# Minibinder substitutions against a HEPN domain-containing protein

The target is a HEPN domain-containing protein from Gammaproteobacteria.

Target sequence: MGVPSQEELTQALSTAAKMREQDKDPDHLAKCLLNQHYQLELMNKVVKAAKVYLRSGHGSREHSQLLKAIEQVEQHEHNSTDDLTKRPL

Starting minibinder: NRLDREVERVFPILANLLGISEESYPDYKREIRKILKEARAYVKENGIDSREEIRREMARFMVKRFREKFGLSEKTARIIVALIIDVILP

Backbone model:
Amino acid sequence: MGVPSQEELTQALSTAAKMREQDKDPDHLAKCLLNQHYQLELMNKVVKAAKVYLRSGHGSREHSQLLKAIEQVEQHEHNSTDDLTKRPL
Amino acid sequence: NRLDREVERVFPILANLLGISEESYPDYKREIRKILKEARAYVKENGIDSREEIRREMARFMVKRFREKFGLSEKTARIIVALIIDVILP
Repeated sequence: MGVPSQEELTQALSTAAKMREQDKDPDHLAKCLLNQHYQLELMNKVVKAAKVYLRSGHGSREHSQLLKAIEQVEQHEHNSTDDLTKRPL
Repeated sequence: NRLDREVERVFPILANLLGISEESYPDYKREIRKILKEARAYVKENGIDSREEIRREMARFMVKRFREKFGLSEKTARIIVALIIDVILP
């Protein structure tokens, strides 16, 4: 009951983008929605690459593509939260 | 420099949302760099100096330029620009 249709999602993202453009997002709702949507897109790419890697019988090229997808998630997290010169763990 | 750092942070957003092939990465980075430079110049040359006006005018400029250069729908361009505006503006 709570899963939006693709059309509802597209409209919500479009509305959020307008709120950020107009600097009318005092409670950060649009900021969170847009950035969490992007994070989900990155995670979906990791899942897809993992499925491809496993189905390939652990192919070398597919392994590299999976690592690249994971690196993009990690790079996005660093750019969003921390100074690039200091990394915990 | 700042512009190069901005391109490196902005480009992955476009690449991942648009599904850009690796062969096209340099051409896209070059065009993004040009658009970011033009957007900042537009704001400076027109005396746009309040936070709200800078965000609105840069976003509008970049949406138009991304649509022209990359053939994007208005909705797609607005979503991408909204994501990158927070990267390049505080």

All structures and binding effects described here are predicted by computation, and none is measured in the laboratory.

## Step 1: L17I+E22L+E52Y+L83N

In the starting binder, the first parent, Leu17 (helix 1) rests on target Tyr38 and Glu41, and Leu83 (helix 4) on target Leu34, Asn35 and Tyr38. Loop residue Glu22 pairs with target Lys68, and Glu52 (helix 3) touches target Asp23.

With these substitutions, predicted association is strongly disfavored relative to the parent. No reliable binding arrangement emerges. Placing polar asparagine against a largely hydrophobic patch is one plausible cost.

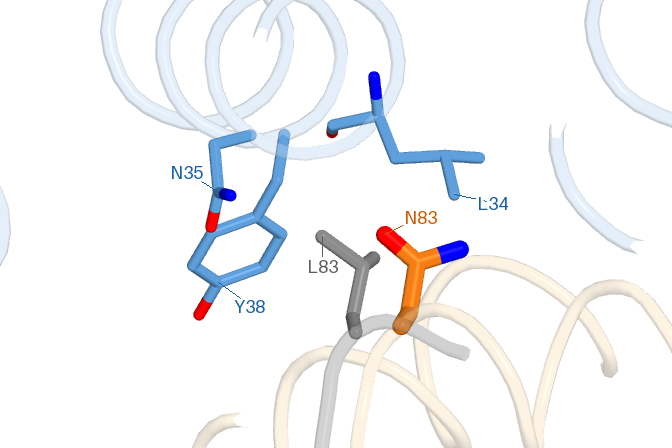
L83N beside target Leu34, Asn35 and Tyr38, with the old side chain gray, the new one orange and target residues blue. Here and below, any dashes link polar atoms that lie close in one sampled model; the text follows the consensus of the predictions, so the two can differ.

## Step 2: E22D+R51E+R55F+R56E

Binder Arg51 and Arg55 in helix 3 form salt bridges with target Asp23, as Glu22 does with target Lys68. Arg56 grazes target Glu21.

The predicted call is sharply reduced binding. The binder cannot be placed with confidence, possibly because losing three arginines and adding two glutamates makes helix 3 repel this acidic patch.

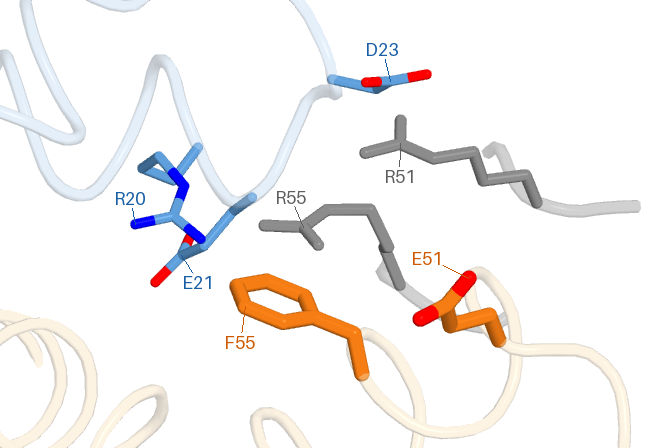
R55F and R51E near target Arg20, Glu21 and Asp23.

## Step 3: E22P+A59V+A82N+L83Y

Binder Ala59 (helix 3) and Ala82 (helix 4) sit against target Glu21 and Ala17, respectively. Glu22 pairs with target Lys68, and Leu83 covers the patch around target Leu34.

When these substitutions enter the parent, modelled binding declines steeply. The complex is uncertain, but larger side chains at 59, 82 and 83 may keep the helices from approaching closely.

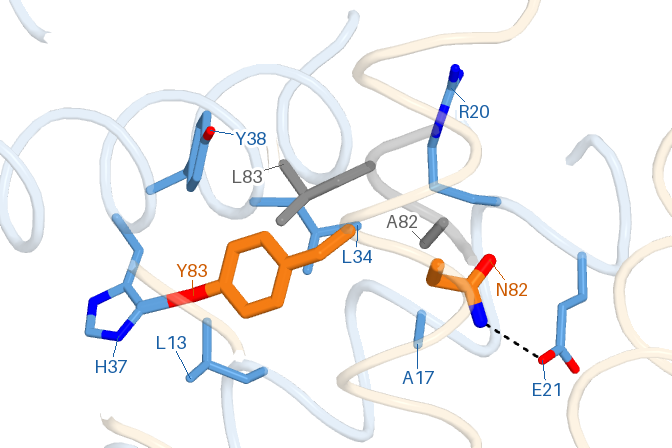
L83Y and A82N with target Ala17, Leu34, Tyr38 and their neighbors.

## Step 4: I13L+A59L+R60H+D86E

Binder Ile13 (helix 1) leans on target Tyr38, and Asp86 (helix 4) forms a salt bridge with target Arg20. Ala59 contacts target Glu21, which Arg60 only brushes.

In the prediction, this set appears to compromise binding. Leu13 adds contact with target Glu41, His60 hydrogen-bonds to target Glu21, and Glu86 keeps its bridge while reaching target Leu34 and Asn35. However, the binder shifts, and its Pro12 and Asn16 lose hydrogen bonds to target Tyr38, which may outweigh the gains.

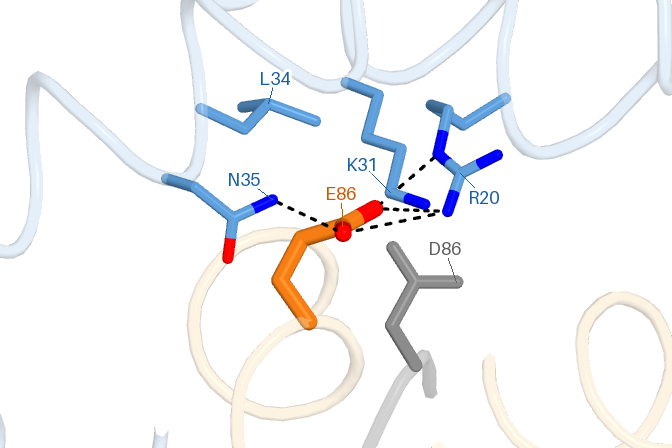
D86E with target Arg20, Lys31, Leu34 and Asn35.

## Step 5: I13T+R78W

Binder Ile13 contacts target Tyr38. Arg78 (helix 4) lies along target Lys18 and pairs with target Glu21.

For the binder carrying I13T+R78W, computed association is heavily disfavored. There is no dependable structure to inspect. Threonine offers less hydrophobic surface and tryptophan cannot form a salt bridge, so either could be responsible.

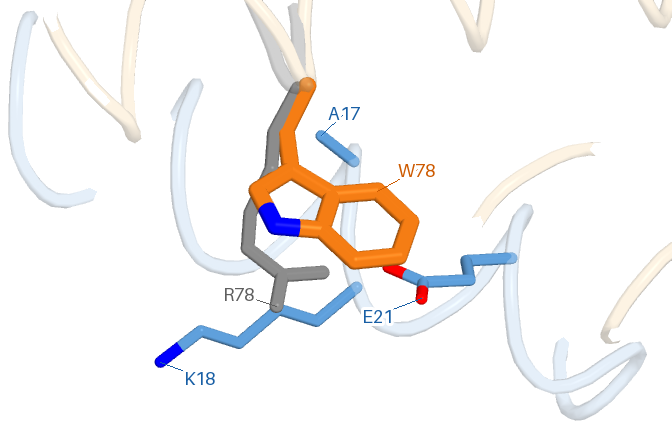
R78W, laid onto the parent's pose, with target Ala17, Lys18 and Glu21.

## Step 6: R9S+I13V

In binder helix 1, Arg9 just reaches target Asn79, and Ile13 sits on target Tyr38.

The prediction for this pair is much weaker binding, with no clear docking position. Both side chains get shorter, perhaps leaving helix 1 too little surface against the target.

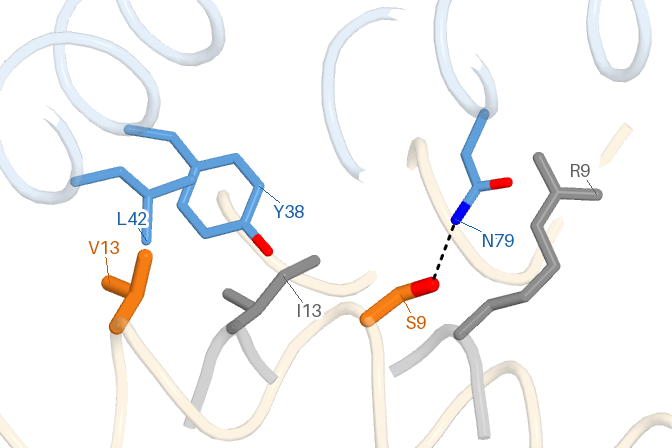
I13V and R9S with target Tyr38, Leu42 and Asn79.

## Step 7: P12A+A59T

The backbone of binder Pro12, in helix 1, hydrogen-bonds to target Tyr38, while Ala59 touches target Glu21.

When P12A+A59T is introduced, predicted binding improves, and this design becomes the parent. Ala12 and Thr59 keep the same contacts, so these do not explain the gain. Removing proline may steady helix 1, but neither substitution is tested alone.

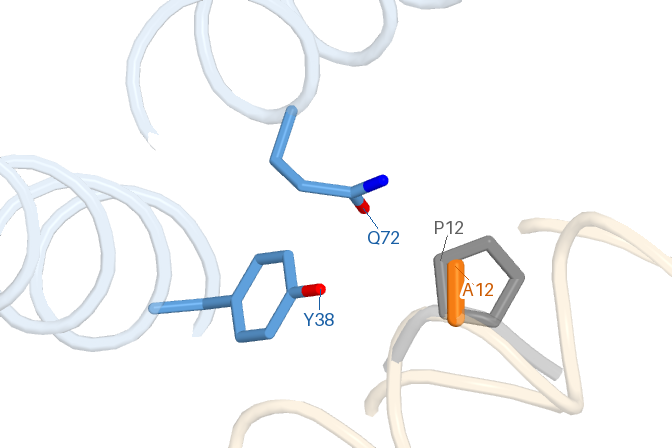
P12A with target Tyr38 and Gln72.

## Step 8: I13E+R51W

Binder Ile13 meets target Tyr38, and Arg51 forms a salt bridge with target Asp23, close to target Arg20.

As modelled, I13E+R51W appears to compromise binding severely. No trustworthy pose results. A charge against the aromatic ring and the loss of the bridging arginine are both possible causes.

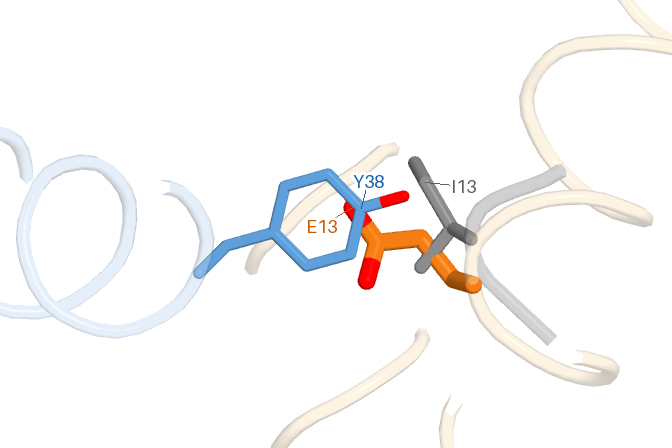
I13E, laid onto the parent's pose, beside target Tyr38.

## Step 9: R55E+I79F

Binder Arg55 hydrogen-bonds to the backbone of target Arg20 and touches target Asp23. Ile79 (helix 4) fits against target Leu13.

With this pair, expected association falls far below the parent's, and the binder's placement is unresolved. Glutamate may repel target Asp23, and phenylalanine may be too large for its site.

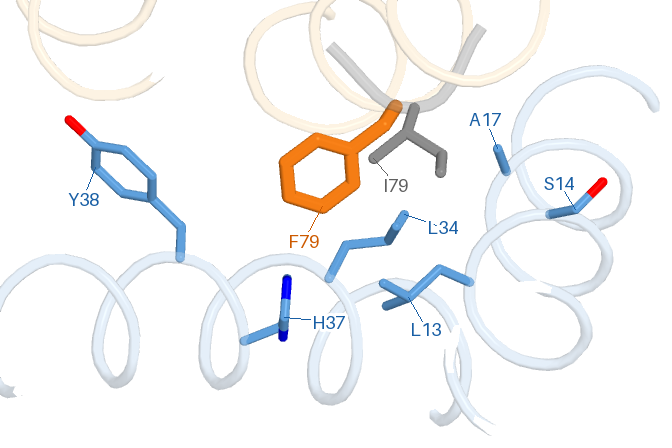
I79F with target Leu13, Ser14, Ala17, Leu34, His37 and Tyr38.

## Step 10: R56Y+I79L

Binder Arg56 makes only glancing contact with target Glu21, while Ile79 rests on target Leu13.

The predicted call is a large loss of binding, without a credible complex. Leucine is about as hydrophobic as isoleucine, so shape may matter at 79. Alternatively, Arg56 may supply useful positive charge despite its slight contact.

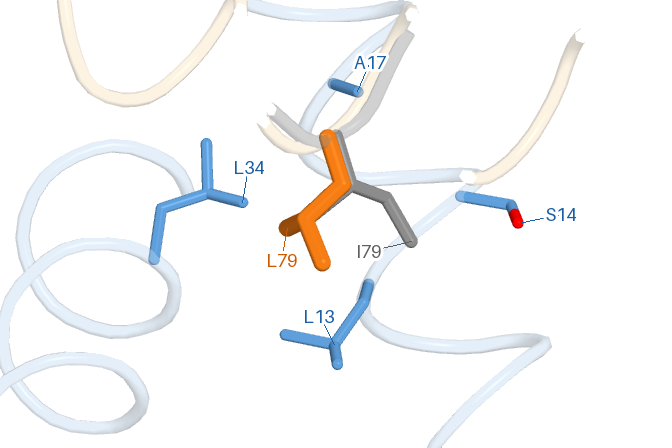
I79L, laid onto the parent's pose, with target Leu13, Ser14, Ala17 and Leu34.

## Step 11: L17S+E22D+R51P+E52F

Binder Leu17 contacts target Tyr38 and Glu41, and Glu22 now only skims target Lys68. Arg51 and Glu52 both meet target Asp23.

When this set enters the parent, computed binding declines. Asp22 bridges to target Lys68 and Phe52 lies on target Gln22 and Asp23, but Ser17 and Pro51 make no lasting contact. Binder Asn16 also changes hydrogen-bond partners. The new contacts probably cannot replace those of Leu17 and Arg51.

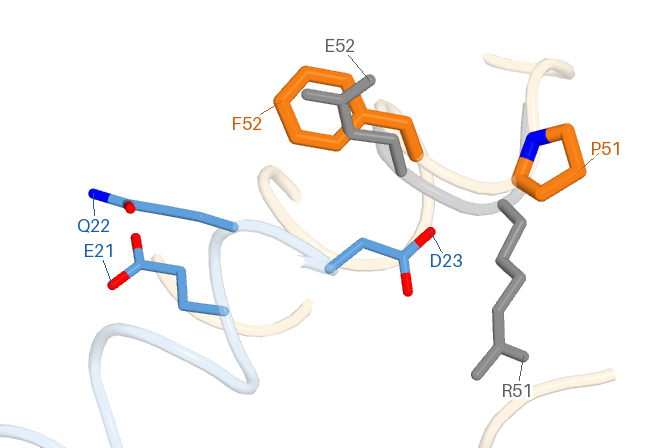
E52F and R51P with target Glu21, Gln22 and Asp23.

## Step 12: I20V+E52S+K75A+I85M

Binder Glu52 touches target Asp23, and Lys75 (helix 4) brushes target Thr10 and Ser14. Ile20 (loop) and Ile85 (helix 4) have no consistent target contact.

In the prediction, these substitutions appear to boost binding, and all are carried forward. Ser52 still touches target Asp23, Ala75 grazes target Ser14, and Val20 and Met85 stay unengaged. Binder Asp86 gains a hydrogen bond to target Asn35. Removing a negative charge beside target Asp23 may help, though that effect is not isolated.

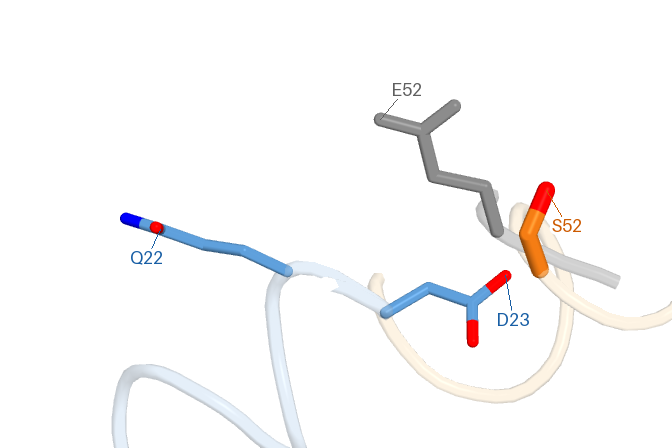
E52S with target Gln22 and Asp23.

## Step 13: I13F+R60H

Binder Ile13 lies on target Tyr38, and in this parent Arg60 forms a salt bridge with target Glu21.

For the binder carrying I13F+R60H, predicted association is disfavored. Phe13 keeps the ring contact, His60 makes a hydrogen bond in place of the bridge, and Asp86 loses its bond to target Asn35. Weaker charge pairing or extra bulk at 13 could account for the result.

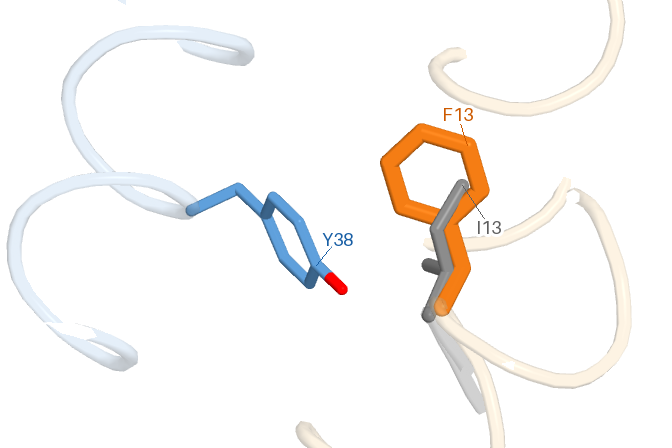
I13F beside target Tyr38.

## Step 14: L17P+R56V+L83V+D86Q

Binder Leu17 and Leu83 both contact target Tyr38 and nearby residues. Asp86 engages target Arg20 and Asn35, and Arg56 grazes target Glu21.

The computed call is greatly reduced binding, with no well-defined complex. Proline may distort helix 1, valine has less reach than leucine, and glutamine lacks the charge for a salt bridge.

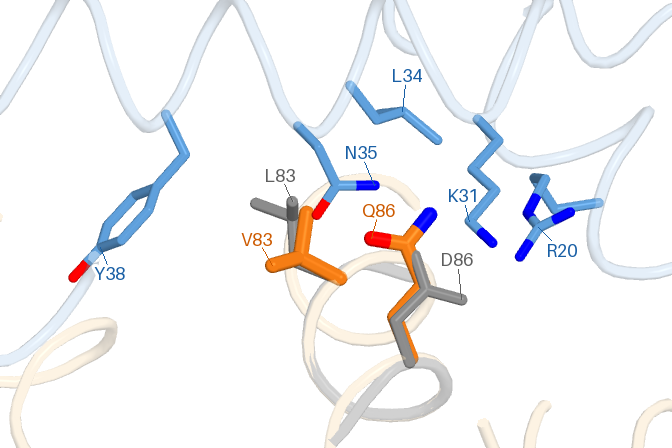
D86Q and L83V, laid onto the parent's pose, with target Arg20, Lys31, Leu34, Asn35 and Tyr38.

## Step 15: R2I+S52D+R56N+R60D

Binder Ser52 touches target Asp23, and Arg60 pairs with target Glu21, which Arg56 just reaches. Arg2 (helix 1) has no regular target partner.

When these substitutions are introduced, modelled binding declines sharply. Asp52 puts a like charge beside target Asp23 and Asp60 loses the bridge, while contacts at 2 and 56 are unchanged. A more negative helix 3 probably suits this acidic patch poorly.

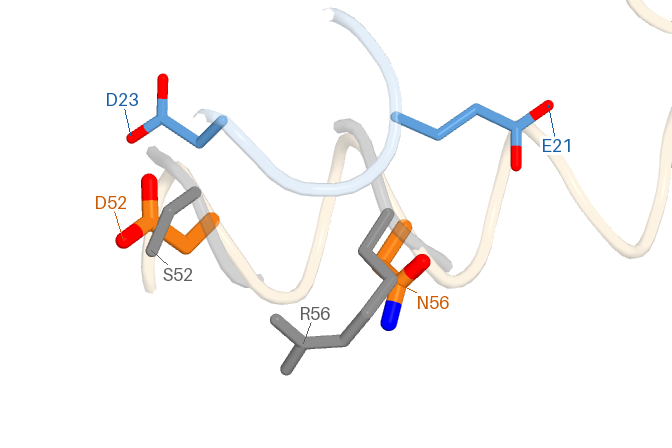
S52D and R56N with target Glu21 and Asp23.

## Step 16: I13L+L18A

In binder helix 1, Ile13 contacts target Tyr38, while Leu18 makes no sustained target contact.

As computed, I13L+L18A appears to boost binding, and this design becomes the parent. Binder Leu13 stays on the ring and Ala18 remains unengaged. Asn16 loses a backbone hydrogen bond with target Lys45, and Leu83 leaves target Tyr38, so the contacts do not explain the gain. I13L also occurs in step 4, suggesting that the accompanying substitutions matter.

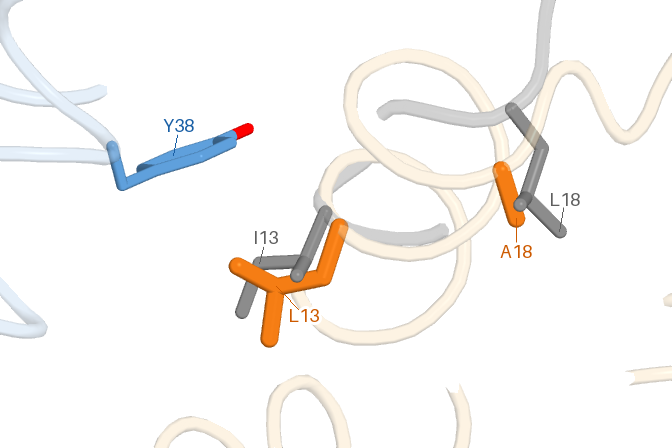
I13L and L18A with target Tyr38.

## Step 17: K29R+E68K

Binder Lys29 (helix 2) and Glu68 (helix 3) have no stable contact with the target.

With K29R+E68K, predicted association is on par with the parent, which is retained. Neither new side chain engages the target, which likely explains why even a charge reversal is tolerated.

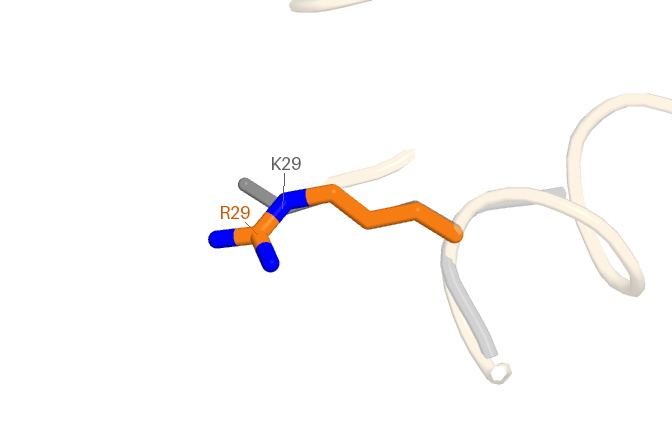
K29R, with no target residue close enough to be drawn.

## Step 18: A12F+R78V

The backbone of binder Ala12 hydrogen-bonds to target Tyr38, and Arg78 pairs with target Glu21.

The predicted call is much weaker binding. Phe12 keeps its backbone bond and presses on target Gln72, which loses its hydrogen bond to binder Asn16. Val78 touches target Ala17 but gives up the salt bridge. Added hydrophobic contact seems a poor exchange for these polar interactions.

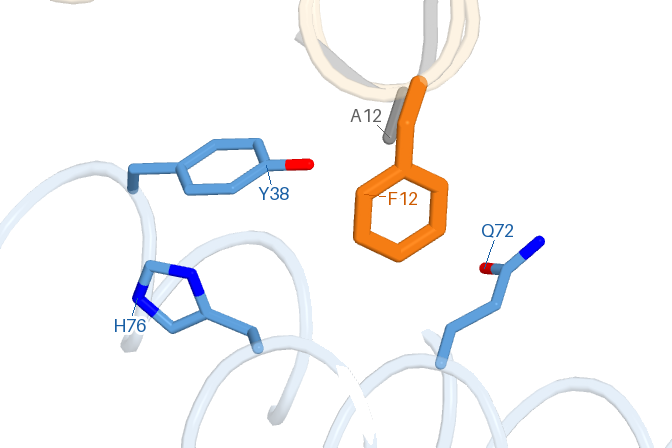
A12F with target Tyr38, Gln72 and His76.

## P12A+I13L+L18A+I20V+E52S+A59T+K75A+I85M

The best design combines steps 7, 12 and 16 and is predicted to bind far better than the starting binder.

Final sequence: NRLDREVERVFALLANLAGVSEESYPDYKREIRKILKEARAYVKENGIDSRSEIRREMTRFMVKRFREKFGLSEATARIIVALIMDVILP

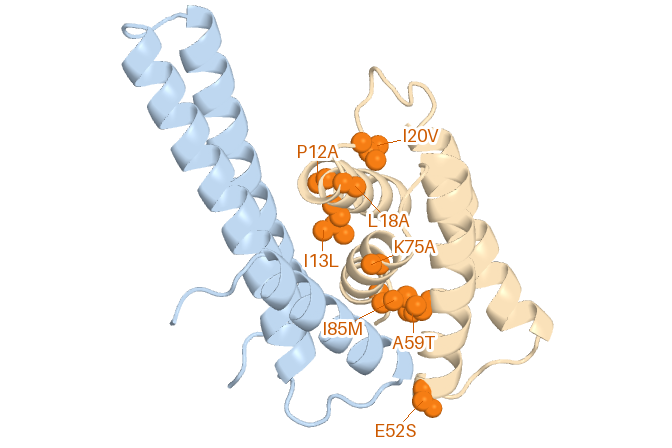
The whole final complex, with the target pale blue, the binder pale orange and side chains that differ from the start as orange spheres.

On binder helix 1, the predictions favor leucines at 13 and 17 against target Tyr38, alanine at 12, and Asn16 hydrogen-bonding to target Tyr38 and Gln72. Arg9 adds a salt bridge to target Asp83.

On helix 4, they favor closely fitting hydrophobic side chains: Ile79 on target Leu13, small Ala82 on target Ala17, and Leu83 on target Leu34 and Asn35. Charges flank these, with Arg78 paired to target Glu21 and Asp86 to target Arg20. On helix 3, facing target Glu21 and Asp23, they favor keeping the arginines at 51, 55, 56 and 60, with small neutral residues at 52 and 59.

Because every step combines substitutions, these preferences are inferences. The predictions argue against adding negative charge to this face of helix 3, placing polar residues at 13, 17 or 83, enlarging 79, 82 or 83, and giving up the salt bridges at 78 and 86.